The target is a possible zinc metallopeptidase from bacteria: MPASQFDALVESAWTRLLAELPPELRGPADEVVVEVCDRPTPEQARELGEDLLGLFEGLNLAEDGPEMPWRLPPVIVLFRLNLLEYCHDATELADEIRVTLAHELGHYFGFDEDGIAELGLE

The starting antibody Fv, numbered sequentially along each chain, is: VH: EVKLVESGGGLVQPGGSLSLSCAASGFTFSDYKMTWVRQPPGKALEWLALIRSEKGGETTEYSASVKGRFTISRDNSQSILYLQMNALRAEDSATYYCTRESTDGFYIDYWGQGTTLTVSS VL: DIQMTQSPASLSVSVGETVTITCRATKNVYNFLAWYQQKQGRSPQLLVYAASNLADGVPSRFSGSGSGTQFSLRINSLQSEDFGNYYCQHYLSLPYTFGGGTKLEIK

Structure prediction before any mutation:
């Protein structure tokens, strides 16, 4: 899949996800940088698994504050090749991208797995 | 050089069974999703089945036309793809192609030379 | 299932001419569309993926275009080696289906 084709699926899923958020969470979510990598780094693979689909990096919303403006933005990383291997067609891939983004965004908001499930983001 | 070589085609009576194999070389076979596609004489191509890579769990999917009669499988240690065909019908007469899907997309990037199956009474 | 309708079914043209083959999908397949060339007595080969990307080694006289439900393969300045059959295929969701084919013949 060309990088632009995968990125278009990510952008579509992200735009839809943001539109579904409560208004008070949209501003904080706009600060999140979504990155695409092919696979986890060796360090990430050792710590979190070789088959990782996505990862949230940075301070969650409760930890971040205006007194630290030099801090790097919160980042969600998607692992493109792992996602492609996990899915059997492009329709499944589009849905799995959305599910992965929602899950990692839930971590940014400081939700546990039950909270993510209640929002319908699993 | 990526190479896919099918074998096992032949003449079979309706209701019979046949197994096709495909020897793969020139790439890391276990990394790739593999498929079977057929082409009846003078007709269009038809996708039949896929099997996911080793990391994808080697799960399978089938077209409705062959589900329950055909079984796709792989031997990653020998780099061989298989298609077991049971309950064969006249409409299964075709050239059968072993195909490889791109690892970064869902499209076919390489085709074998094909092996021909004829089902006749 | 998504069906692909290809036109024309056959085309008789001379070397040096420009041709366009079209493909329509019954549902939006975005740009998840491939084109294959099958020369007489041979297996298919990939020409185009993602509607417009040329596969490695494909001459630049080939070009793909379109998205959604309408797609085209254009061949500029036909060469003698370009005659044969052309198939489109969507790969959005299983089952992946092919067009009926276009036979390109020398006039």
């Amino acid at each position: 899949m060309p990088a632009s084709q995968f990125d278009a699926l990510v952008e579509s899923a992200w735009t839809r996800l943001l539109a579904e958020l409560p208004p008070e969470l949209r501003g904080p979510a706009d600060e999140v940088v979504v990155e695409v990598c092919d696979r986890p780094t060796p360090e990430q693979a050792r710590e979190l698994g070789e088959d990782l689909l996505g990862l949230f990096e940075g301070l969650n919303l409760a930890e971040d504050g205006p007194e630290m403006p030099w801090r790097l933005p919160p980042v969600i990383v998607l692992f493109r090749l792992n996602l492609l291997e996990y899915c059997h067609d492009a329709t499944e891939l589009a849905d799995e991208i959305r599910v992965t983004l929602a899950h990692e965004l839930g971590h940014y908001f400081g939700f546990d797995e039950d909270g993510i499930a209640e929002l319908g983001l699993e | 050089e990526v190479k896919l070589v099918e074998s096992g085609g032949g003449l079979v009576q309706p209701g019979g069974s046949l197994s096709l194999s495909c020897a793969a070389s020139g790439f890391t076979f276990s990394d790739y999703k593999m498929t079977w596609v057929r082409q009846p004489p003078g007709k269009a191509l038809e996708w039949l089945a896929l099997i996911r890579s080793e990391k994808g769990g080697e799960t399978t999917e089938y077209s409705a036309s062959v589900k329950g009669r055909f079984t796709i499988s792989r031997d990653n240690s020998q780099s061989i793809l298989y298609l077991q065909m049971n309950a064969l019908r006249a409409e299964d007469s075709a050239t059968y192609y072993c195909t490889r899907e791109s690892t970064d997309g869902f499209y076919i990037d390489y085709w074998g030379q094909g092996t021909t199956l004829t089902v006749s009474s | 299932d998504i069906q692909m309708t290809q036109s024309p079914a056959s085309l008789s043209v001379s070397v040096g001419e420009t041709v366009t083959i079209t493909c329509r999908a019954t549902k939006n397949v975005y740009n998840f569309l491939a084109w294959y060339q099958q020369k007489q007595g041979r297996s298919p080969q990939l020409l185009v993926y993602a509607a417009s990307n040329l596969a490695d080694g494909v001459p630049s006289r080939f070009s793909g275009s379109g998205s959604g439900t309408q797609f085209s393969l254009r061949i500029n300045s036909l060469q003698s080696e370009d005659f044969g059959n052309y198939y489109c295929q969507h790969y959005l969701s299983l089952p992946y289906t092919f067009g009926g084919g276009t036979k390109l013949e020398i006039k």

All structures and binding effects here are computed, not measured, and may be mistaken.

## Mutant 1

Heavy-chain G105→K + light-chain Y49→K replaces a glycine grazing target M1 and a tyrosine resting on target P2. The mutant is expected to bind far more weakly than the parent sequence. No reliable complex emerges, perhaps because long cationic side chains fit poorly beside these nonpolar residues.

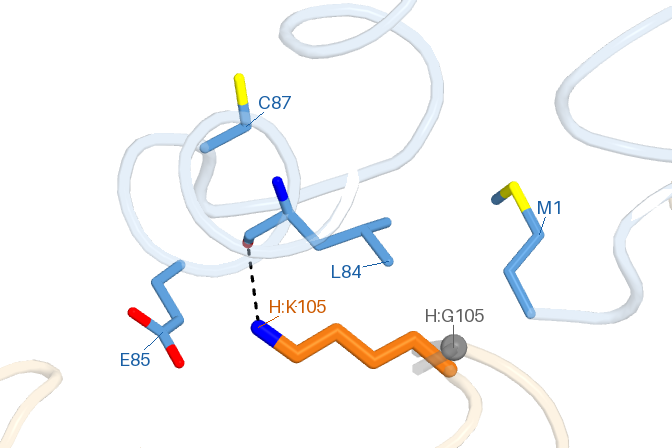
Heavy-chain G105→K is shown with target M1, L84, E85 and C87 (old side chain gray, new orange, target blue). These views use one predicted model apiece and draw its polar contacts as dashes; the description keeps to bonds found in a majority of the models.

## Mutant 2

In light-chain S93→A + L94→F, the original serine skims target D89 and T91, while the leucine contacts H88 and hydrogen-bonds to D89 through its backbone. Predicted affinity falls far below the parent's. The binding geometry is uncertain; the larger ring may crowd the target loop, but neither mutation is tested alone.

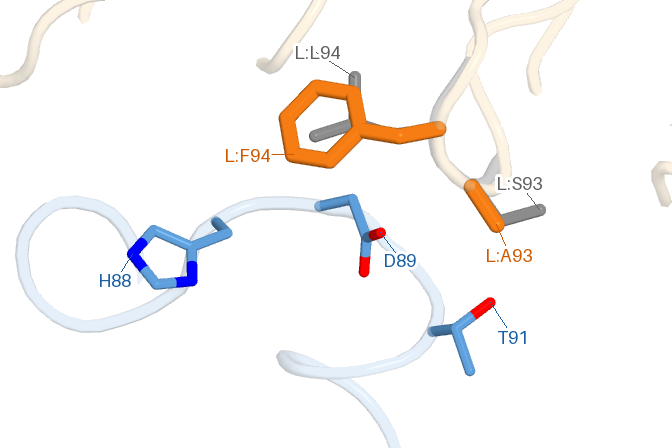
Light-chain S93→A + L94→F is shown with target H88, D89 and T91.

## Mutant 3

Heavy-chain K55→R + F106→N alters a lysine lying against target E85, near R39, and a phenylalanine nestled among target M1, L84, C87, H88, D89, A90 and L93. The pair is predicted to weaken binding greatly. No dependable structure results. A small polar amide is probably a poor filling for this largely hydrophobic pocket.

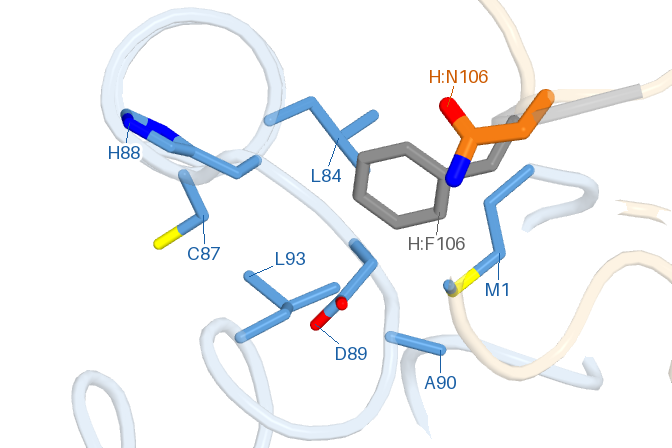
Heavy-chain F106→N appears among target M1, L84, A90 and L93.

## Mutant 4

Heavy-chain F106→I + light-chain Y96→E changes that phenylalanine and a tyrosine that touches target D89 and hydrogen-bonds to the H88 backbone. This mutant is predicted to show weaker binding than the parent sequence.

Isoleucine retains only target A90 and L93, and glutamate finds no steady partner. Hydrogen bonds to target M1 and Q5 disappear, although heavy-chain D31 and S53 gain bonds to target R39 and E85, respectively. An underfilled pocket and repulsion from D89 could both contribute.

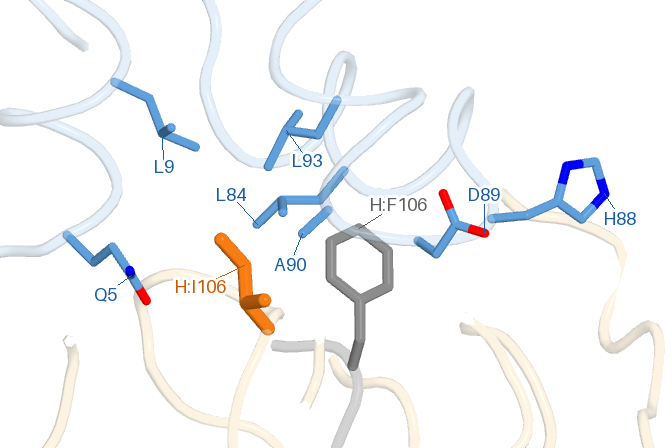
Heavy-chain F106→I is shown with target L84, H88, A90 and L93.

## Mutant 5

Heavy-chain F106→A + light-chain N31→S shortens the pocket residue and an asparagine hydrogen-bonded to target Q5. Computed affinity trails the parent's by a wide margin. The antibody cannot be placed reliably, plausibly because a methyl group leaves most of the pocket empty.

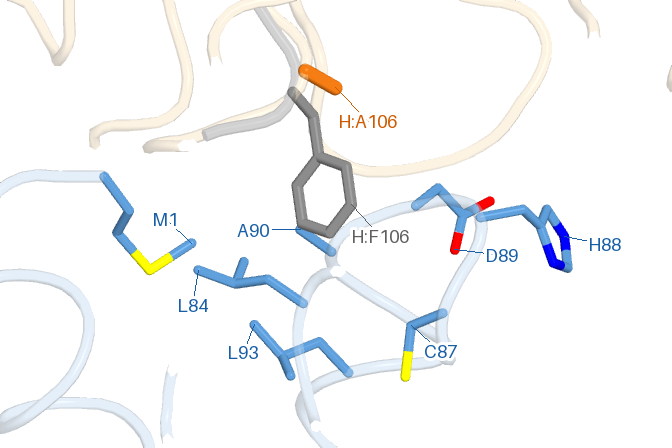
Heavy-chain F106→A is overlaid on the parent's pose among target M1, L84, A90 and L93.

## Mutant 6

Heavy-chain K55→R + light-chain Y49→L revisits the lysine against target E85 and the tyrosine on target P2. The pair is predicted to strengthen binding, and this mutant becomes the parent sequence.

Arginine forms a salt bridge with E85 despite the nearby positive charge of target R39. Leucine preserves the P2 contact, and light-chain A50 now meets target Q5. The broad guanidinium group may reach the carboxylate more easily, though leucine's fit against proline may also matter.

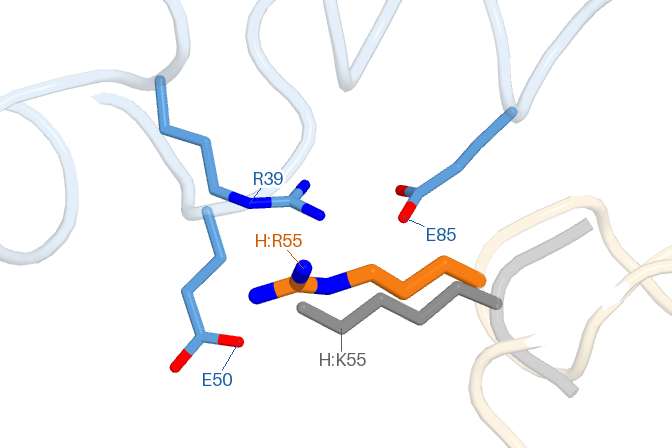
Heavy-chain K55→R is shown with target R39, E50 and E85.

## Mutant 7

Heavy-chain D104→E + light-chain A50→V enlarges two residues. In the current parent, the aspartate contacts target M1, shares a backbone hydrogen bond with it and forms a salt bridge with R80; the alanine touches target P2 and Q5. Binding is expected to be on par with the parent's, so the parent stays.

Glutamate keeps both bonds and valine both contacts, while some packing on M1 and some of light-chain N31's hold on Q5 are lost. The conserved chemistry apparently suffices.

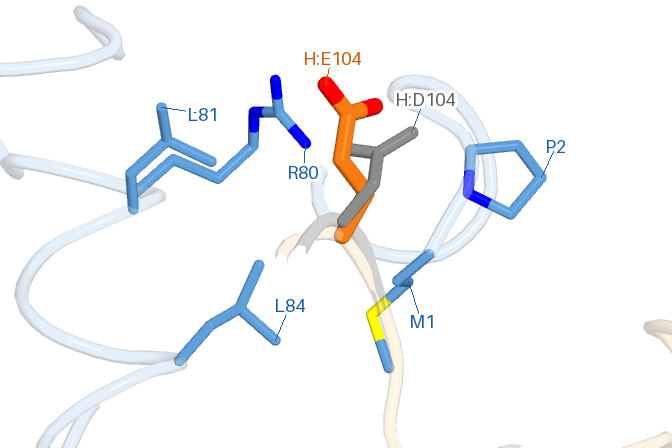
Heavy-chain D104→E appears beside target M1, P2 and R80.

## Mutant 8

Heavy-chain Y107→F + light-chain L92→T replaces a tyrosine brushing target M1 and a leucine whose backbone hydrogen-bonds to target A90 and T91. The modelled affinity trails that of the parent sequence. Threonine keeps those bonds, phenylalanine makes no lasting contact, and heavy-chain R52 gains a hydrogen bond to target H88. These contacts do not explain the decline.

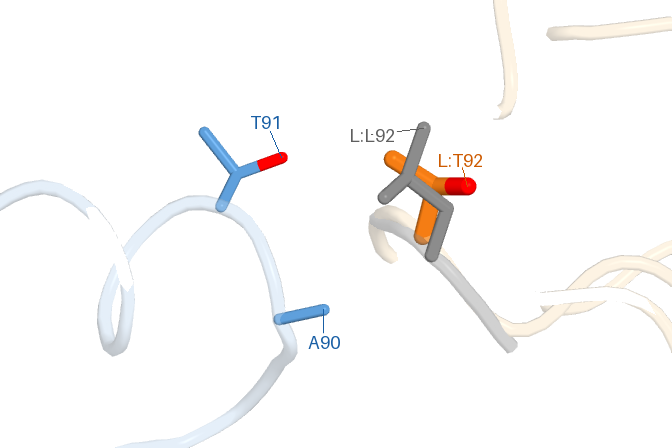
Light-chain L92→T is shown with target A90 and T91.

## Mutant 9

Heavy-chain G56→D + F106→L changes a glycine at the edge of target E85 and the pocket phenylalanine. The calculation predicts much weaker binding and yields no trustworthy pose. Leucine may lack the ring's reach and flat surface, and aspartate may repel E85.

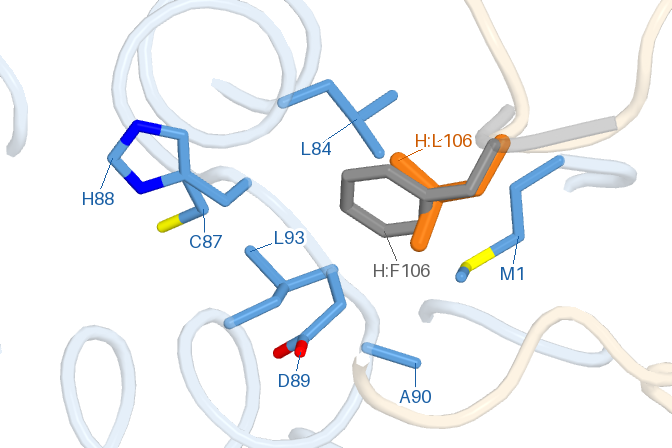
Heavy-chain F106→L is overlaid on the parent's pose among target M1, L84, A90 and L93.

## Mutant 10

In heavy-chain R52→Y + light-chain L94→N, the original arginine contacts target H88 and hydrogen-bonds to the Y86 backbone; the leucine lies against target D89 and bonds to it through its backbone. The mutant is expected to show weaker binding than its parent.

Tyrosine packs against and hydrogen-bonds to target Y86, C87 and H88, while asparagine keeps the D89 bond but loses the packing. The added bonds may not repay the cost of burying polar groups and giving up leucine's contact.

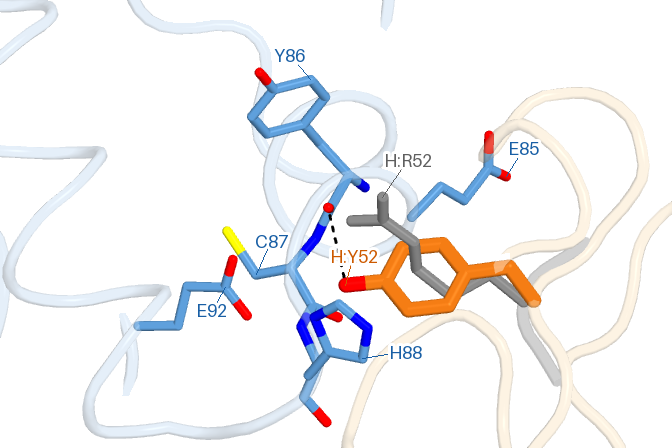
Heavy-chain R52→Y appears beside target Y86, C87 and H88.

## Mutant 11

Heavy-chain F106→N + light-chain S93→T alters the pocket residue and the serine skimming target D89 and T91. Expected affinity lies far below the parent's. No convincing complex forms. Since F106→N behaves alike with different companion mutations, losing the ring is the likely cause.

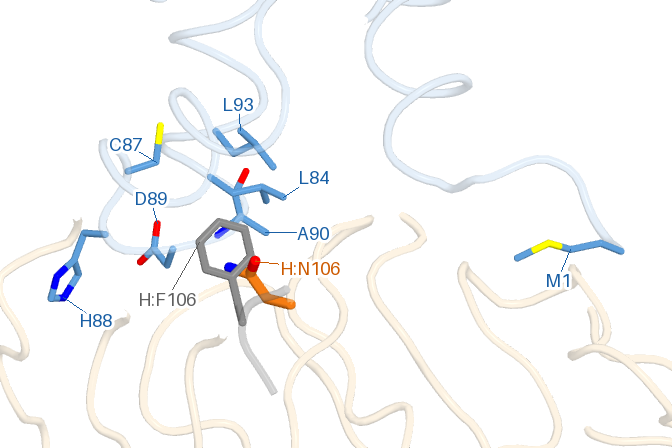
Heavy-chain F106→N is shown with target M1, L84, A90 and L93.

## Mutant 12

Light-chain N31→T + Y96→M replaces hydrogen-bond partners of target Q5 and the H88 backbone. The pair is predicted to leave binding about unchanged and is not carried forward.

Threonine still bonds to Q5; methionine keeps the packing on target D89 but not the H88 bond. Heavy-chain T59 also loses its H88 bond and light-chain A50 its Q5 contact, while light-chain L94 gains packing on H88, which may partly compensate.

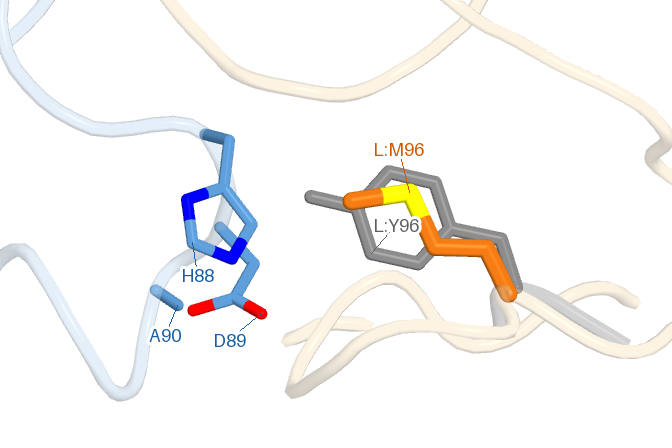
Light-chain Y96→M appears beside target H88, D89 and A90.

## Mutant 13

Heavy-chain G56→L + light-chain L92→Y enlarges the glycine near target E85 and the leucine backbone-bonded to target A90 and T91. Binding is expected to be weaker than the parent's.

The new leucine contacts target Y86 and H88, and light-chain N53 reaches target P2. Tyrosine covers A90 and T91 but loses the A90 bond. Heavy-chain R52, T59 and E61 lose interactions with target Y86 or H88, suggesting that the bulk displaces the loop from its partners.

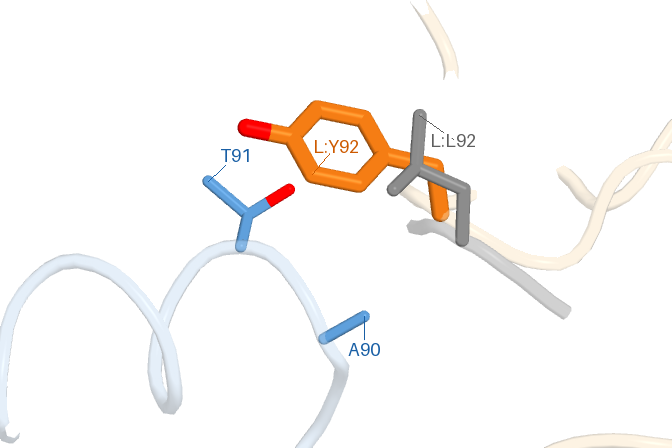
Light-chain L92→Y is shown with target A90 and T91.

## Mutant 14

Heavy-chain R52→L + T103→I replaces the arginine engaging target Y86 and H88 and a threonine grazing target L81 and L84. Predicted affinity exceeds the parent's, making this mutant the new parent sequence.

Leucine gives up the Y86 hydrogen bond but stays against H88, now joined by light-chain L94. Isoleucine only brushes target R39, L81 and L84. Nonpolar side chains may be cheaper to bury here, although the two contributions cannot be separated.

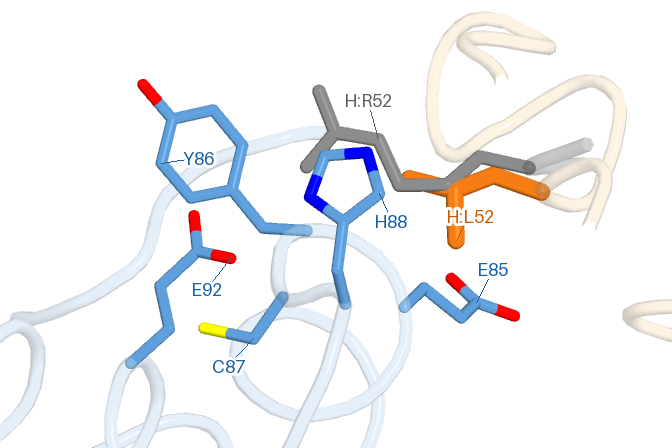
Heavy-chain R52→L appears beside target Y86, C87 and H88.

## Mutant 15

Heavy-chain G56→L + Y107→R changes residues in marginal contact with target E85 and M1, respectively. The pair is predicted to weaken binding sharply.

Leucine settles on target E85 and Y86, while heavy-chain R55 loses its E85 packing and a salt bridge to target E50. The new arginine hardly reaches M1. Leucine may crowd R55, though the added charge could also be costly.

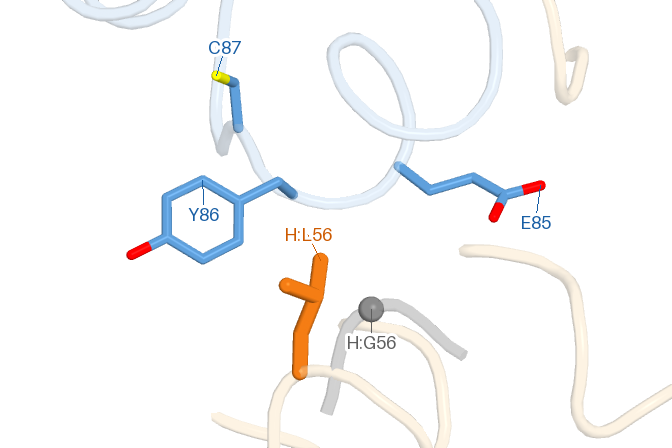
Heavy-chain G56→L is shown with target E85, Y86 and C87.

## What the target wants

The best design is mutant 14, which carries heavy-chain R52→L + K55→R + T103→I and light-chain Y49→L and is predicted to bind far better than the start: VH: EVKLVESGGGLVQPGGSLSLSCAASGFTFSDYKMTWVRQPPGKALEWLALILSERGGETTEYSASVKGRFTISRDNSQSILYLQMNALRAEDSATYYCTRESIDGFYIDYWGQGTTLTVSS VL: DIQMTQSPASLSVSVGETVTITCRATKNVYNFLAWYQQKQGRSPQLLVLAASNLADGVPSRFSGSGSGTQFSLRINSLQSEDFGNYYCQHYLSLPYTFGGGTKLEIK

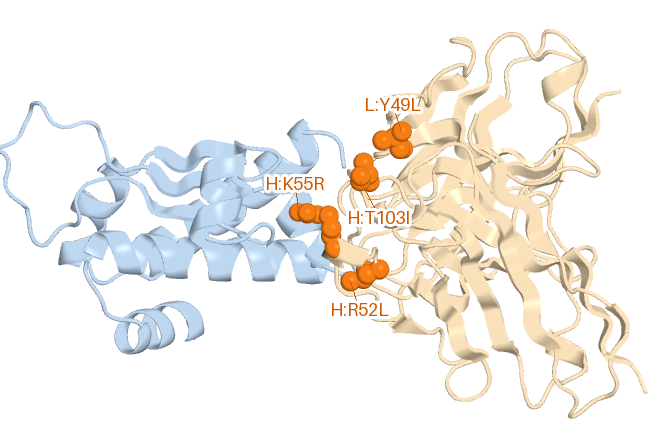
The final complex shows the target in pale blue, the antibody in pale orange and the mutated side chains as orange spheres.

Above all, the predictions favor phenylalanine at heavy-chain 106, in the pocket lined by target M1, L84, A90 and L93. Every replacement fares worse, although each comes with a second mutation.

Around this anchor they favor complementary charges: arginine at heavy-chain 55 for target E50 and E85, and an acid at heavy-chain 104 for target R80. Leucine appears to suit heavy-chain 52 and light-chain 94 against target H88, and light-chain 49 against target P2. Heavy-chain K33 and the backbones of light-chain L92 and L94 hydrogen-bond along target residues 84–91, while light-chain F32 and a small polar residue at light-chain 31 meet target Q5.

With the same caution about paired mutations, the predictions discourage replacing heavy-chain G56, enlarging light-chain L92 or L94, and adding positive charge near the target's amino terminus. Extra contacts alone do not ensure better predicted binding, especially when they displace existing ones.